# Substitutions at the interface of a minibinder

The target is a pentapeptide repeat-containing protein from an unclassified Brevundimonas.

Target sequence: MTDISSAGGPADTPANRAIIDQTKFVKTAIWLPQYAVLHFNAGVHVIKNKVFEECLFEGPGVILALEGVRFENCNLGVASDPKSLLMRPVGPKVIGAVAFEECRFVRCRFAMISFTGHEPFMAEFEQMQSRGGGQ

Starting binder sequence: NYYINDEEYLEMMLRKIREFKKKGKDAETLLEYLKFMFSQVDDEEDKKLFEKYIKKAEEIVESN

Co-folded model of the target and the binder:
């Protein structure tokens, strides 16, 4: 499994730009804080049009699933209570979430990551958790 | 209460920053991520809370 190690910090380097521009990741370890900071420092506030296949996302962090986000056969995390992985906002604000839009997560694993989104996503996410992972 | 949950989350973030600094891991990226979170905050009470934790985190990252 490759990773995006060494790509970090606030500097906008060719290596960092290449990761930001990359649209498909396969069997890659992605440290969410690092991935988020790379995009944010480049002025990209919503991560769009990506496919992550067989990737491991490592936290800490919160994924905000905007329109077009799909989780297909993913392991959403290890928790004794599945609802501890879901961060349901109280009111209209979501603090510190990394926004994804039009992204597919296929056979990915997530560690130390919480998930949030609008009500249609929240309902779908709860349904995914109750059926379990694998399929 | 939402504000109570936010402070507990920020305490967890600060604990991670301390852990990373002690282990020689990339605590600077975690600090930058915390600043990213702060940039999304509109509520004045939440801003004060984030500023408090960012100052603490900066002291940890800049130590040694």
């Amino acid at each position: 499994m490759t990773d995006i190690s060494s790509a970090g910090g606030p500097a906008d380097t060719p290596a960092n730009r290449a990761i930001i521009d990359q649209t498909k990741f396969v069997k890659t370890a992605i440290w969410l804080p690092q991935y988020a900071v790379l995009h944010f420092n480049a002025g990209v506030h919503v991560i769009k049009n990506k496919v992550f296949e067989e990737c491991l996302f490592e936290g800490p962090g919160v994924i905000l699933a905007l329109e077009g986000v799909r989780f297909e056969n993913c392991n959403l995390g290890v928790a004794s209570d599945p609802k501890s992985l879901l961060m349901r906002p109280v009111g209209p604000k979501v603090i510190g979430a990394v926004a994804f839009e039009e992204c597919r997560f296929v056979r990915c694993r997530f560690a130390m990551i919480s998930f949030t989104g609008h009500e249609p996503f929240m309902a779908e996410f709860e349904q995914m958790q109750s059926r379990g992972g694998g399929q | 209460n939402y504000y109570i949950n936010d402070e507990e989350y920020l305490e967890m973030m600060l604990r991670k920053i301390r852990e990373f600094k002690k282990k020689g891991k990339d605590a600077e990226t975690l600090l930058e991520y915390l600043k990213f979170m702060f940039s999304q905050v509109d509520d004045e009470e939440d801003k004060k809370l984030f500023e408090k934790y960012i100052k603490k985190a900066e002291e940890i990252v800049e130590s040694n």

All structures and effects on binding described here are computed predictions, and none has been measured.

## Design 1

Y9N/E32G/D43S/F50P is predicted to weaken binding relative to the starting binder, which serves as the template until a design improves on it. Binder Tyr9 rests against target Val62, and binder Glu32 against target Val37. Their smaller replacements only graze the target, and binder Gln40 loses its hydrogen bond to the backbone of target Gly96. Binder positions 43 and 50 make little contact before or after, although Pro50, like Gly32, may destabilize its helix.

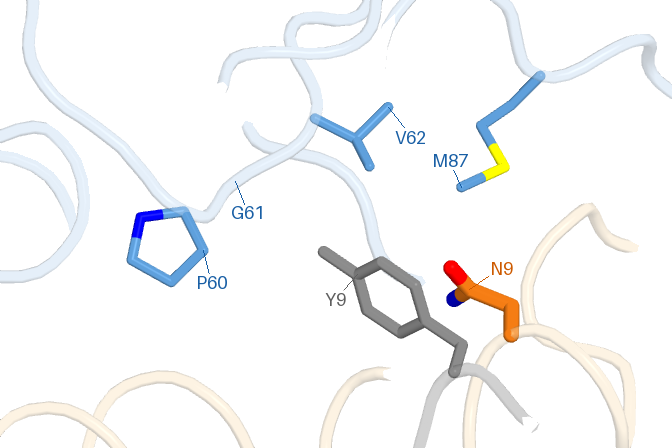
Y9N, with the old side chain in gray, the new one in orange, and target Pro60, Gly61, Val62 and Met87 in blue. Only one of the repeated predictions is pictured each time, with dashes for its possible hydrogen bonds; a bond that most other predictions lack is treated as absent in the text.

## Design 2

With L30M/F36Y, predicted affinity falls. Binder Leu30 touches target Trp31, Pro33 and Pro60, whereas the unbranched methionine misses Pro33. At binder position 36, tyrosine keeps target Phe40 but exchanges Val98 for Gly96. Either substitution could loosen the nonpolar packing.

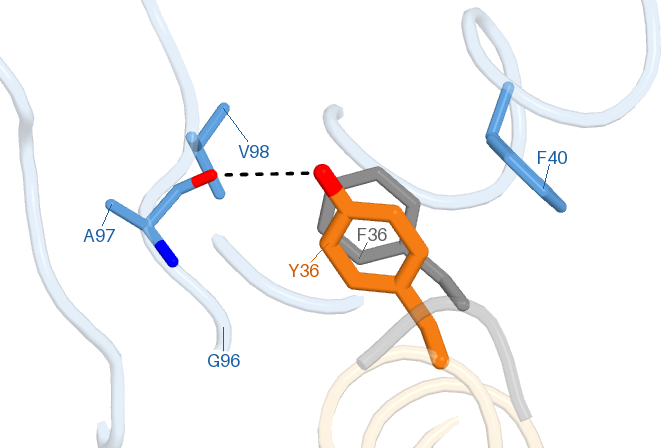
F36Y beside target Phe40, Gly96, Ala97 and Val98.

## Design 3

Y3D/D26W is predicted to be severely damaging. In the template, binder Tyr3 only brushes target Lys93, while binder Asp26, in a loop, lies against target Trp31. The new design cannot be placed reliably on the target, so it has no contacts to interpret. The loop may need a small polar residue, but the added charge at position 3 could also matter.

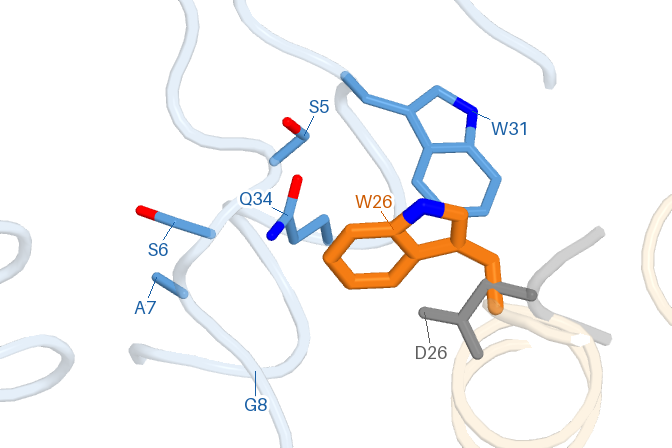
D26W with target Trp31, Gln34 and the stretch from Ser5 to Gly8.

## Design 4

Predicted affinity falls sharply with L30G/F50T. Glycine removes the binder side chain that bridges target Trp31, Pro33 and Pro60, leaving only a glancing contact with Trp31. The binder shifts, and its Asp26, Thr29 and Tyr33 lose contacts too. A cavity at position 30 is a plausible cause, though Thr50, which makes no lasting contact with the target, might disturb the binder's fold.

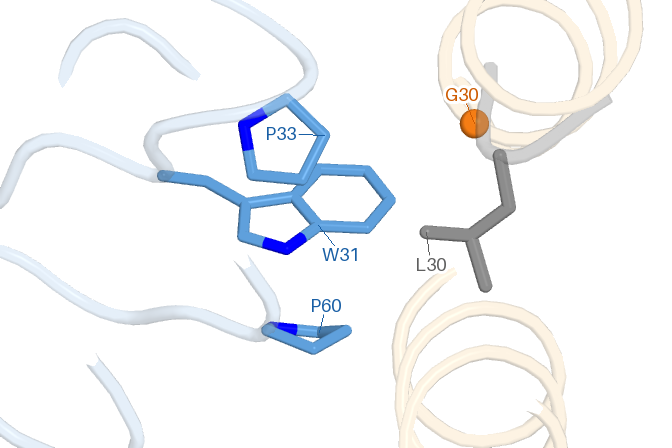
L30G facing target Trp31, Pro33 and Pro60.

## Design 5

Y9L/K16M/F20A/F36Y is predicted to diminish binding. Without their aromatic rings, binder positions 9 and 20 let go of target Val62 and Trp31, respectively, and the binder moves. Its Met16 preserves the lysine's contacts with target Pro60 and Met112, while its Tyr36 again trades target Val98 for Gly96. The lost aromatic packing probably contributes to the decline.

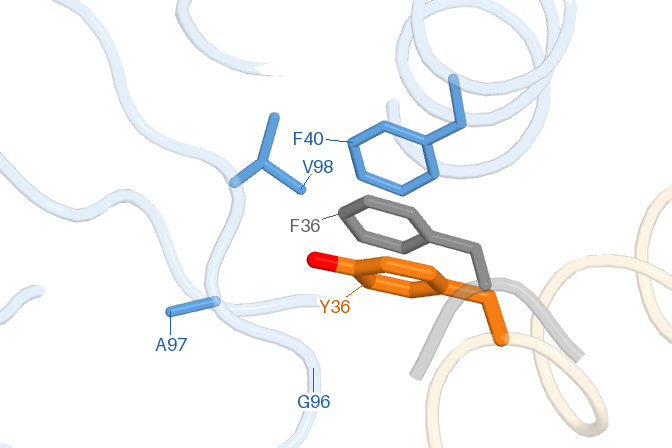
F36Y near target Phe40 and the segment from Gly96 to Val98.

## Design 6

D26I/S39L is predicted to weaken binding greatly. The template sets Asp26 against target Trp31 and Ser39 against target Phe40, but no dependable arrangement emerges once both become larger and hydrophobic. As in design 3, replacing Asp26 is a suspect, though leucine may also crowd position 39. Lying beside an aromatic ring evidently does not guarantee that a site will reward nonpolar bulk.

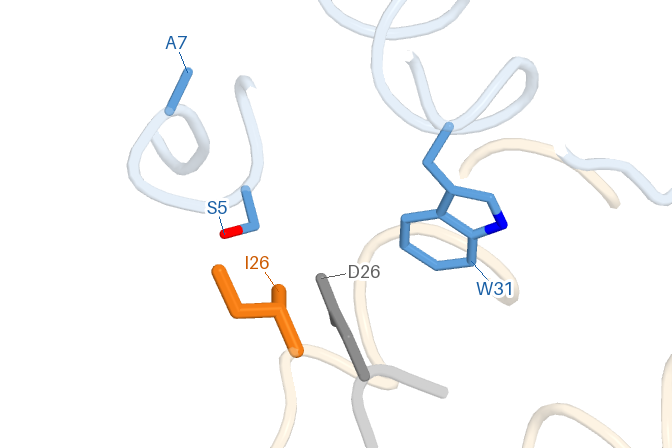
D26I alongside target Ser5, Ala7 and Trp31.

## Design 7

The pair D6E/T29Y is predicted to be damaging. Binder position 6 has no persistent contact in either form. Binder Thr29 sits against target Trp31, Pro33 and Gln34. Tyrosine gives up Pro33, reaches target Gly9, Pro10, Val37 and Leu38, and hydrogen-bonds to the Gly9 backbone. The binder shifts, however, and its Asp26 leaves target Trp31, suggesting that the wider reach comes at the expense of the original fit.

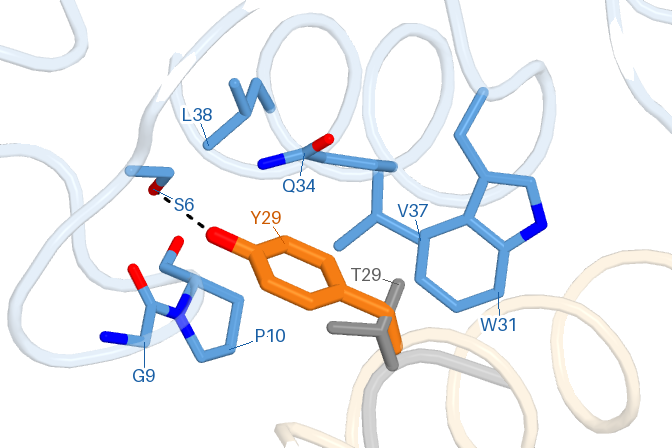
T29Y among target Gly9, Pro10, Trp31, Gln34, Val37 and Leu38.

## Design 8

For D6N/L30V/Y33F/Q40E, predicted affinity falls. The shorter Val30 of the binder retains target Trp31 but reaches neither Pro33 nor Pro60, and binder Glu40 lacks the amide that donates a hydrogen bond to the backbone of target Gly96. In the repositioned binder, Phe33 loses target Gly61 and gains Val37 and Phe40, while binder Asn6 skims target Ile95. The losses at positions 30 and 40 may mask whatever the new ring contributes.

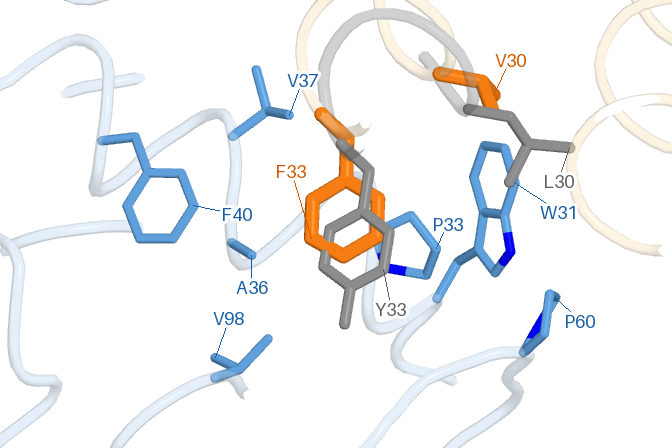
Y33F and L30V with target Trp31, Pro33, Ala36, Val37, Phe40, Pro60 and Val98.

## Design 9

D26A/Y33W/D43E/F50K is predicted to diminish binding drastically. The template's Tyr33 nestles among target Pro33, Ala36, Gly61 and Val98, where tryptophan may be too large. The binder also loses Asp26 and takes a charge at position 50, which could affect its fold. With no trustworthy model of the complex, these explanations cannot be separated.

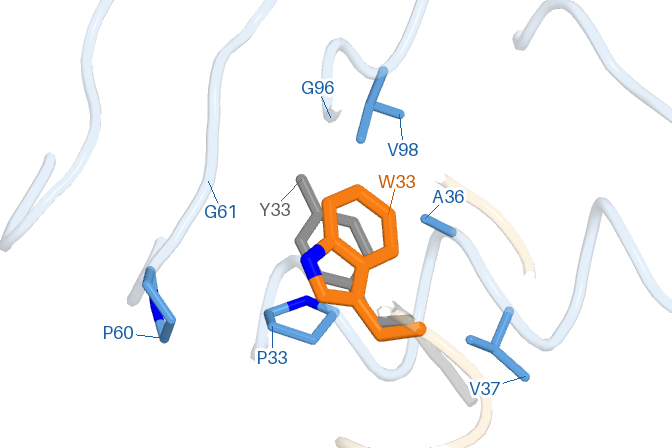
Y33W amid target Pro33, Ala36, Val37, Gly61 and Val98.

## Design 10

Y33F/F36V is predicted to strengthen binding, and this design becomes the template. Binder Phe33 keeps target Pro33, Ala36 and Val98 and exchanges Gly61 for Val37, so dropping the hydroxyl plausibly suits this nonpolar pocket. The smaller Val36 of the binder leaves target Val98 but touches Val37 and Phe40, and binder Gln40 now meets that Phe40 as well. Y33F also appears in design 8, so the outcome depends on the substitutions that accompany it.

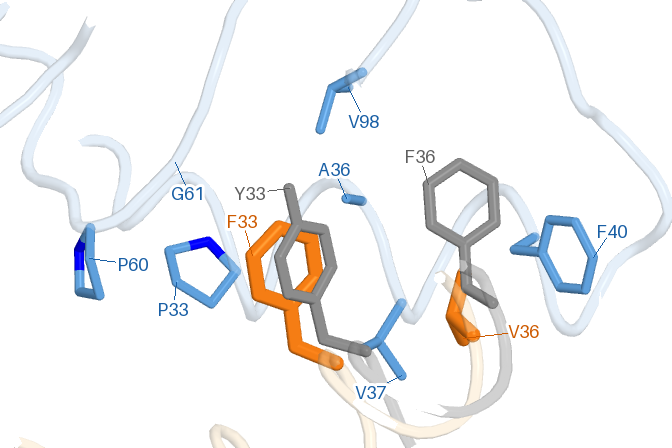
Y33F and F36V opposite target Pro33, Ala36, Val37, Phe40 and Val98.

## Design 11

Predicted affinity rises with M13I/S39A, and both substitutions join the template. Binder position 13 still rests on target Pro60 and position 39 on target Phe40, while binder Tyr9 gains target Gly61. Such similar contacts explain little. Isoleucine is less flexible than methionine, and alanine favors a helix more than serine does, so the pair may present a better-ordered surface.

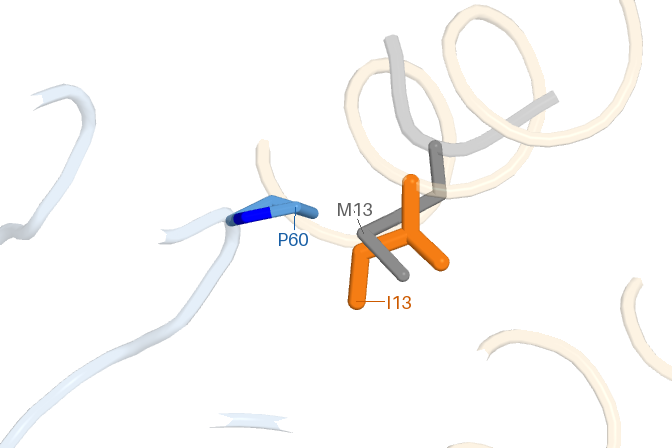
M13I next to target Pro60.

## Design 12

L30K/F50M is predicted to weaken binding. Binder Lys30 keeps target Trp31 and hydrogen-bonds to target Gln34, but abandons Pro33 and Pro60. Binder position 50, which by now touches target Ile95, still does so as methionine. As the binder shifts, its Lys16 forms a salt bridge with target Glu58 and its Tyr9 leaves target Gly61 and Val62. The new polar interactions apparently do not repay the lost packing.

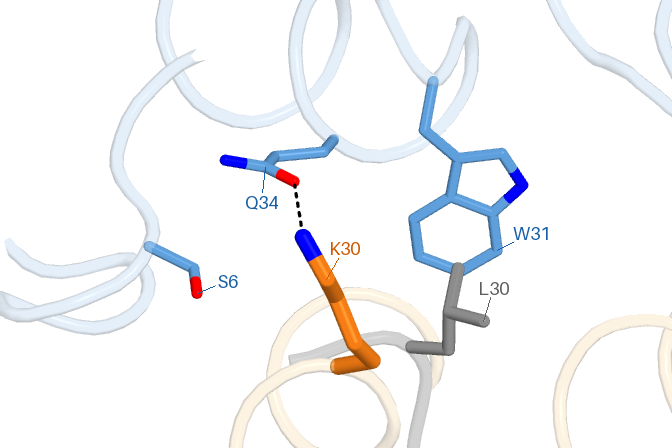
L30K, with the old binder laid onto the new pose, near target Ser6, Trp31 and Gln34.

## Design 13

Y3I/E32N/V36M/V41A is predicted to be advantageous and is carried forward as the template. Binder Met36 adds target Ala36 to the contact with Phe40, perhaps because a long, flexible chain can follow the target helix. Binder Asn32 stays on target Val37 while shedding a charge.

Other contacts recede. Binder position 3 leaves target Arg88, position 41 loses its faint touch on target Ile95, and binder Tyr9 loses a hydrogen bond to the backbone of target Gly96. Met36 is an attractive explanation for the net gain, but no design isolates it.

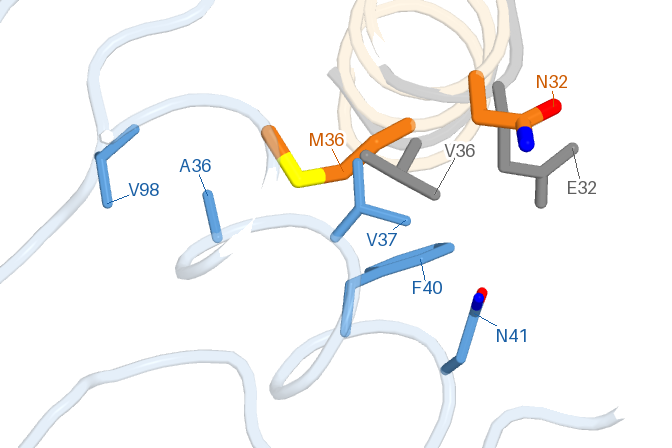
V36M and E32N beside target Ala36, Val37, Phe40, Asn41 and Val98.

## Design 14

With Y9F/K16F/N32E/M36F, predicted affinity falls steeply. Binder Phe9 retains target Gly61 and Val62, and binder Phe16 adds target Met112 to Pro60. Of the restored binder residues, Glu32 keeps target Val37, while Phe36 loses target Ala36. The binder shifts, parting its Asp6, Met12 and Gln40 from target Ile95, Met112 and Phe40, respectively, although it regains the Gln40 hydrogen bond to target Gly96. The added rings may force a poorer seating, but the contacts do not fully explain so large a fall.

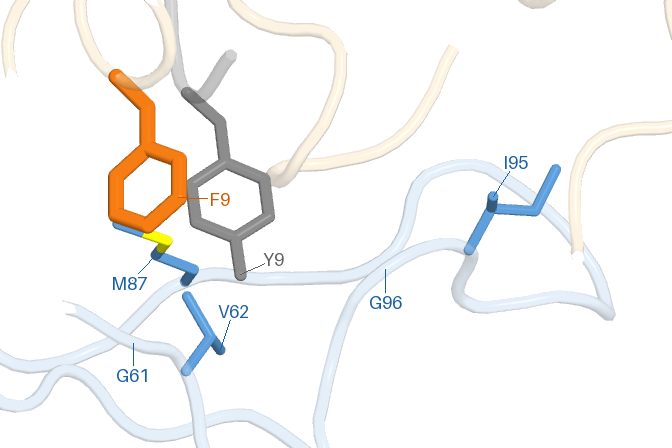
Y9F with target Gly61, Val62, Met87, Ile95 and Gly96.

## Design 15

I3T/D6G/F20L/F33H is predicted to be highly damaging. The template's Phe33 contacts target Pro33, Ala36, Val37, Gly61 and Val98, of which the smaller, more polar histidine keeps only Pro33. Binder Gly6 also loses target Ile95, whereas binder Leu20 still meets target Trp31 and position 3 remains peripheral. The poorly filled pocket is the likeliest cause.

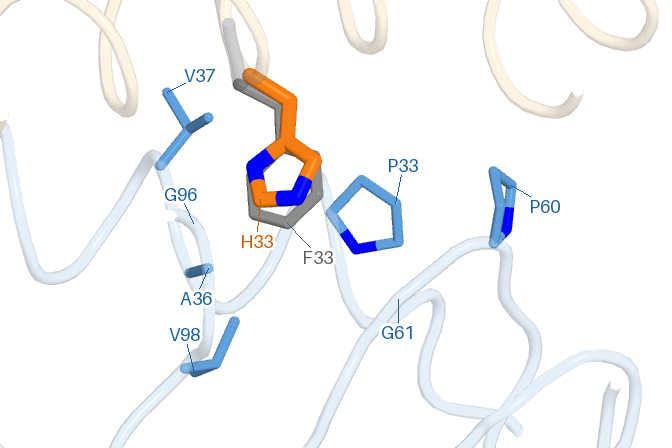
F33H among target Pro33, Ala36, Val37, Gly61 and Val98.

## Design 16

F33I/M37T is predicted to diminish binding severely. The substitutions remove the binder's ring from the pocket and shorten the side chain that lies on target Gly96, and no credible binding geometry is found. Both new residues are β-branched, so they may strain their helix as well as fall short of the target.

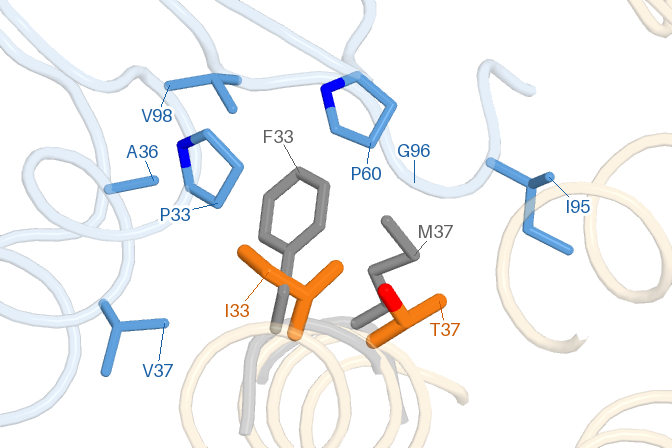
F33I and M37T near target Pro33, Ala36, Val37, Ile95, Gly96 and Val98.

## The final design and the target's preferences

Design 13 is the best overall and is predicted to bind far more strongly than the starting binder, through a confidently modelled interface. It carries Y3I/M13I/E32N/Y33F/F36M/S39A/V41A.

Final binder sequence: NYIINDEEYLEMILRKIREFKKKGKDAETLLNFLKMMFAQADDEEDKKLFEKYIKKAEEIVESN

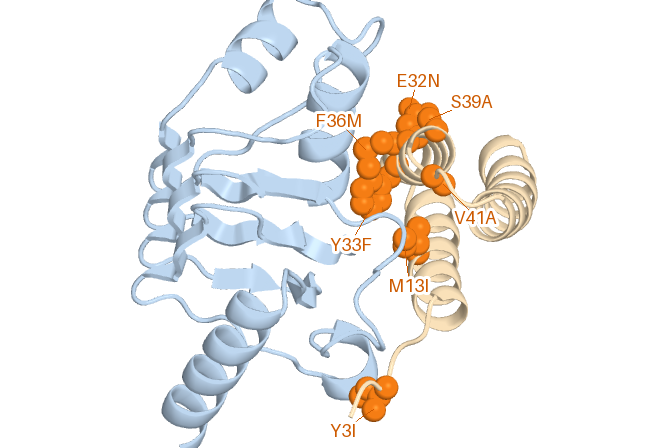
The final complex, with the target in pale blue, the binder in pale orange and the side chains that differ from the start as orange spheres.

The predictions favor a closely fitted, largely nonpolar face centered on the binder's second helix. Because every design combines substitutions, the preferences of single positions are inferences.

Binder position 33 is best served by phenylalanine, in the pocket formed by target Pro33, Ala36, Val37, Gly61 and Val98. Position 30 favors leucine, the only residue tried there that spans target Trp31, Pro33 and Pro60. Against target Phe40, the favored binders carry an aliphatic residue at 36, methionine in the best case, and a small one at 39. Binder Thr29 and Met37 flank this center.

Along the binder's first helix, the favored arrangement places Tyr9 on target Gly61 and Val62, Ile13 on target Pro60, and Phe20 on target Trp31. At the edge, binder Asp43 and Asp46 form salt bridges with target Lys93.

The predictions argue against replacing binder Tyr9, Asp26 or Leu30, against tryptophan, histidine or isoleucine at 33, and against aromatic rings at 29 or 36. They also disfavor designs that put glycine or proline into a helix, or that gain hydrogen bonds and salt bridges at the cost of nonpolar packing.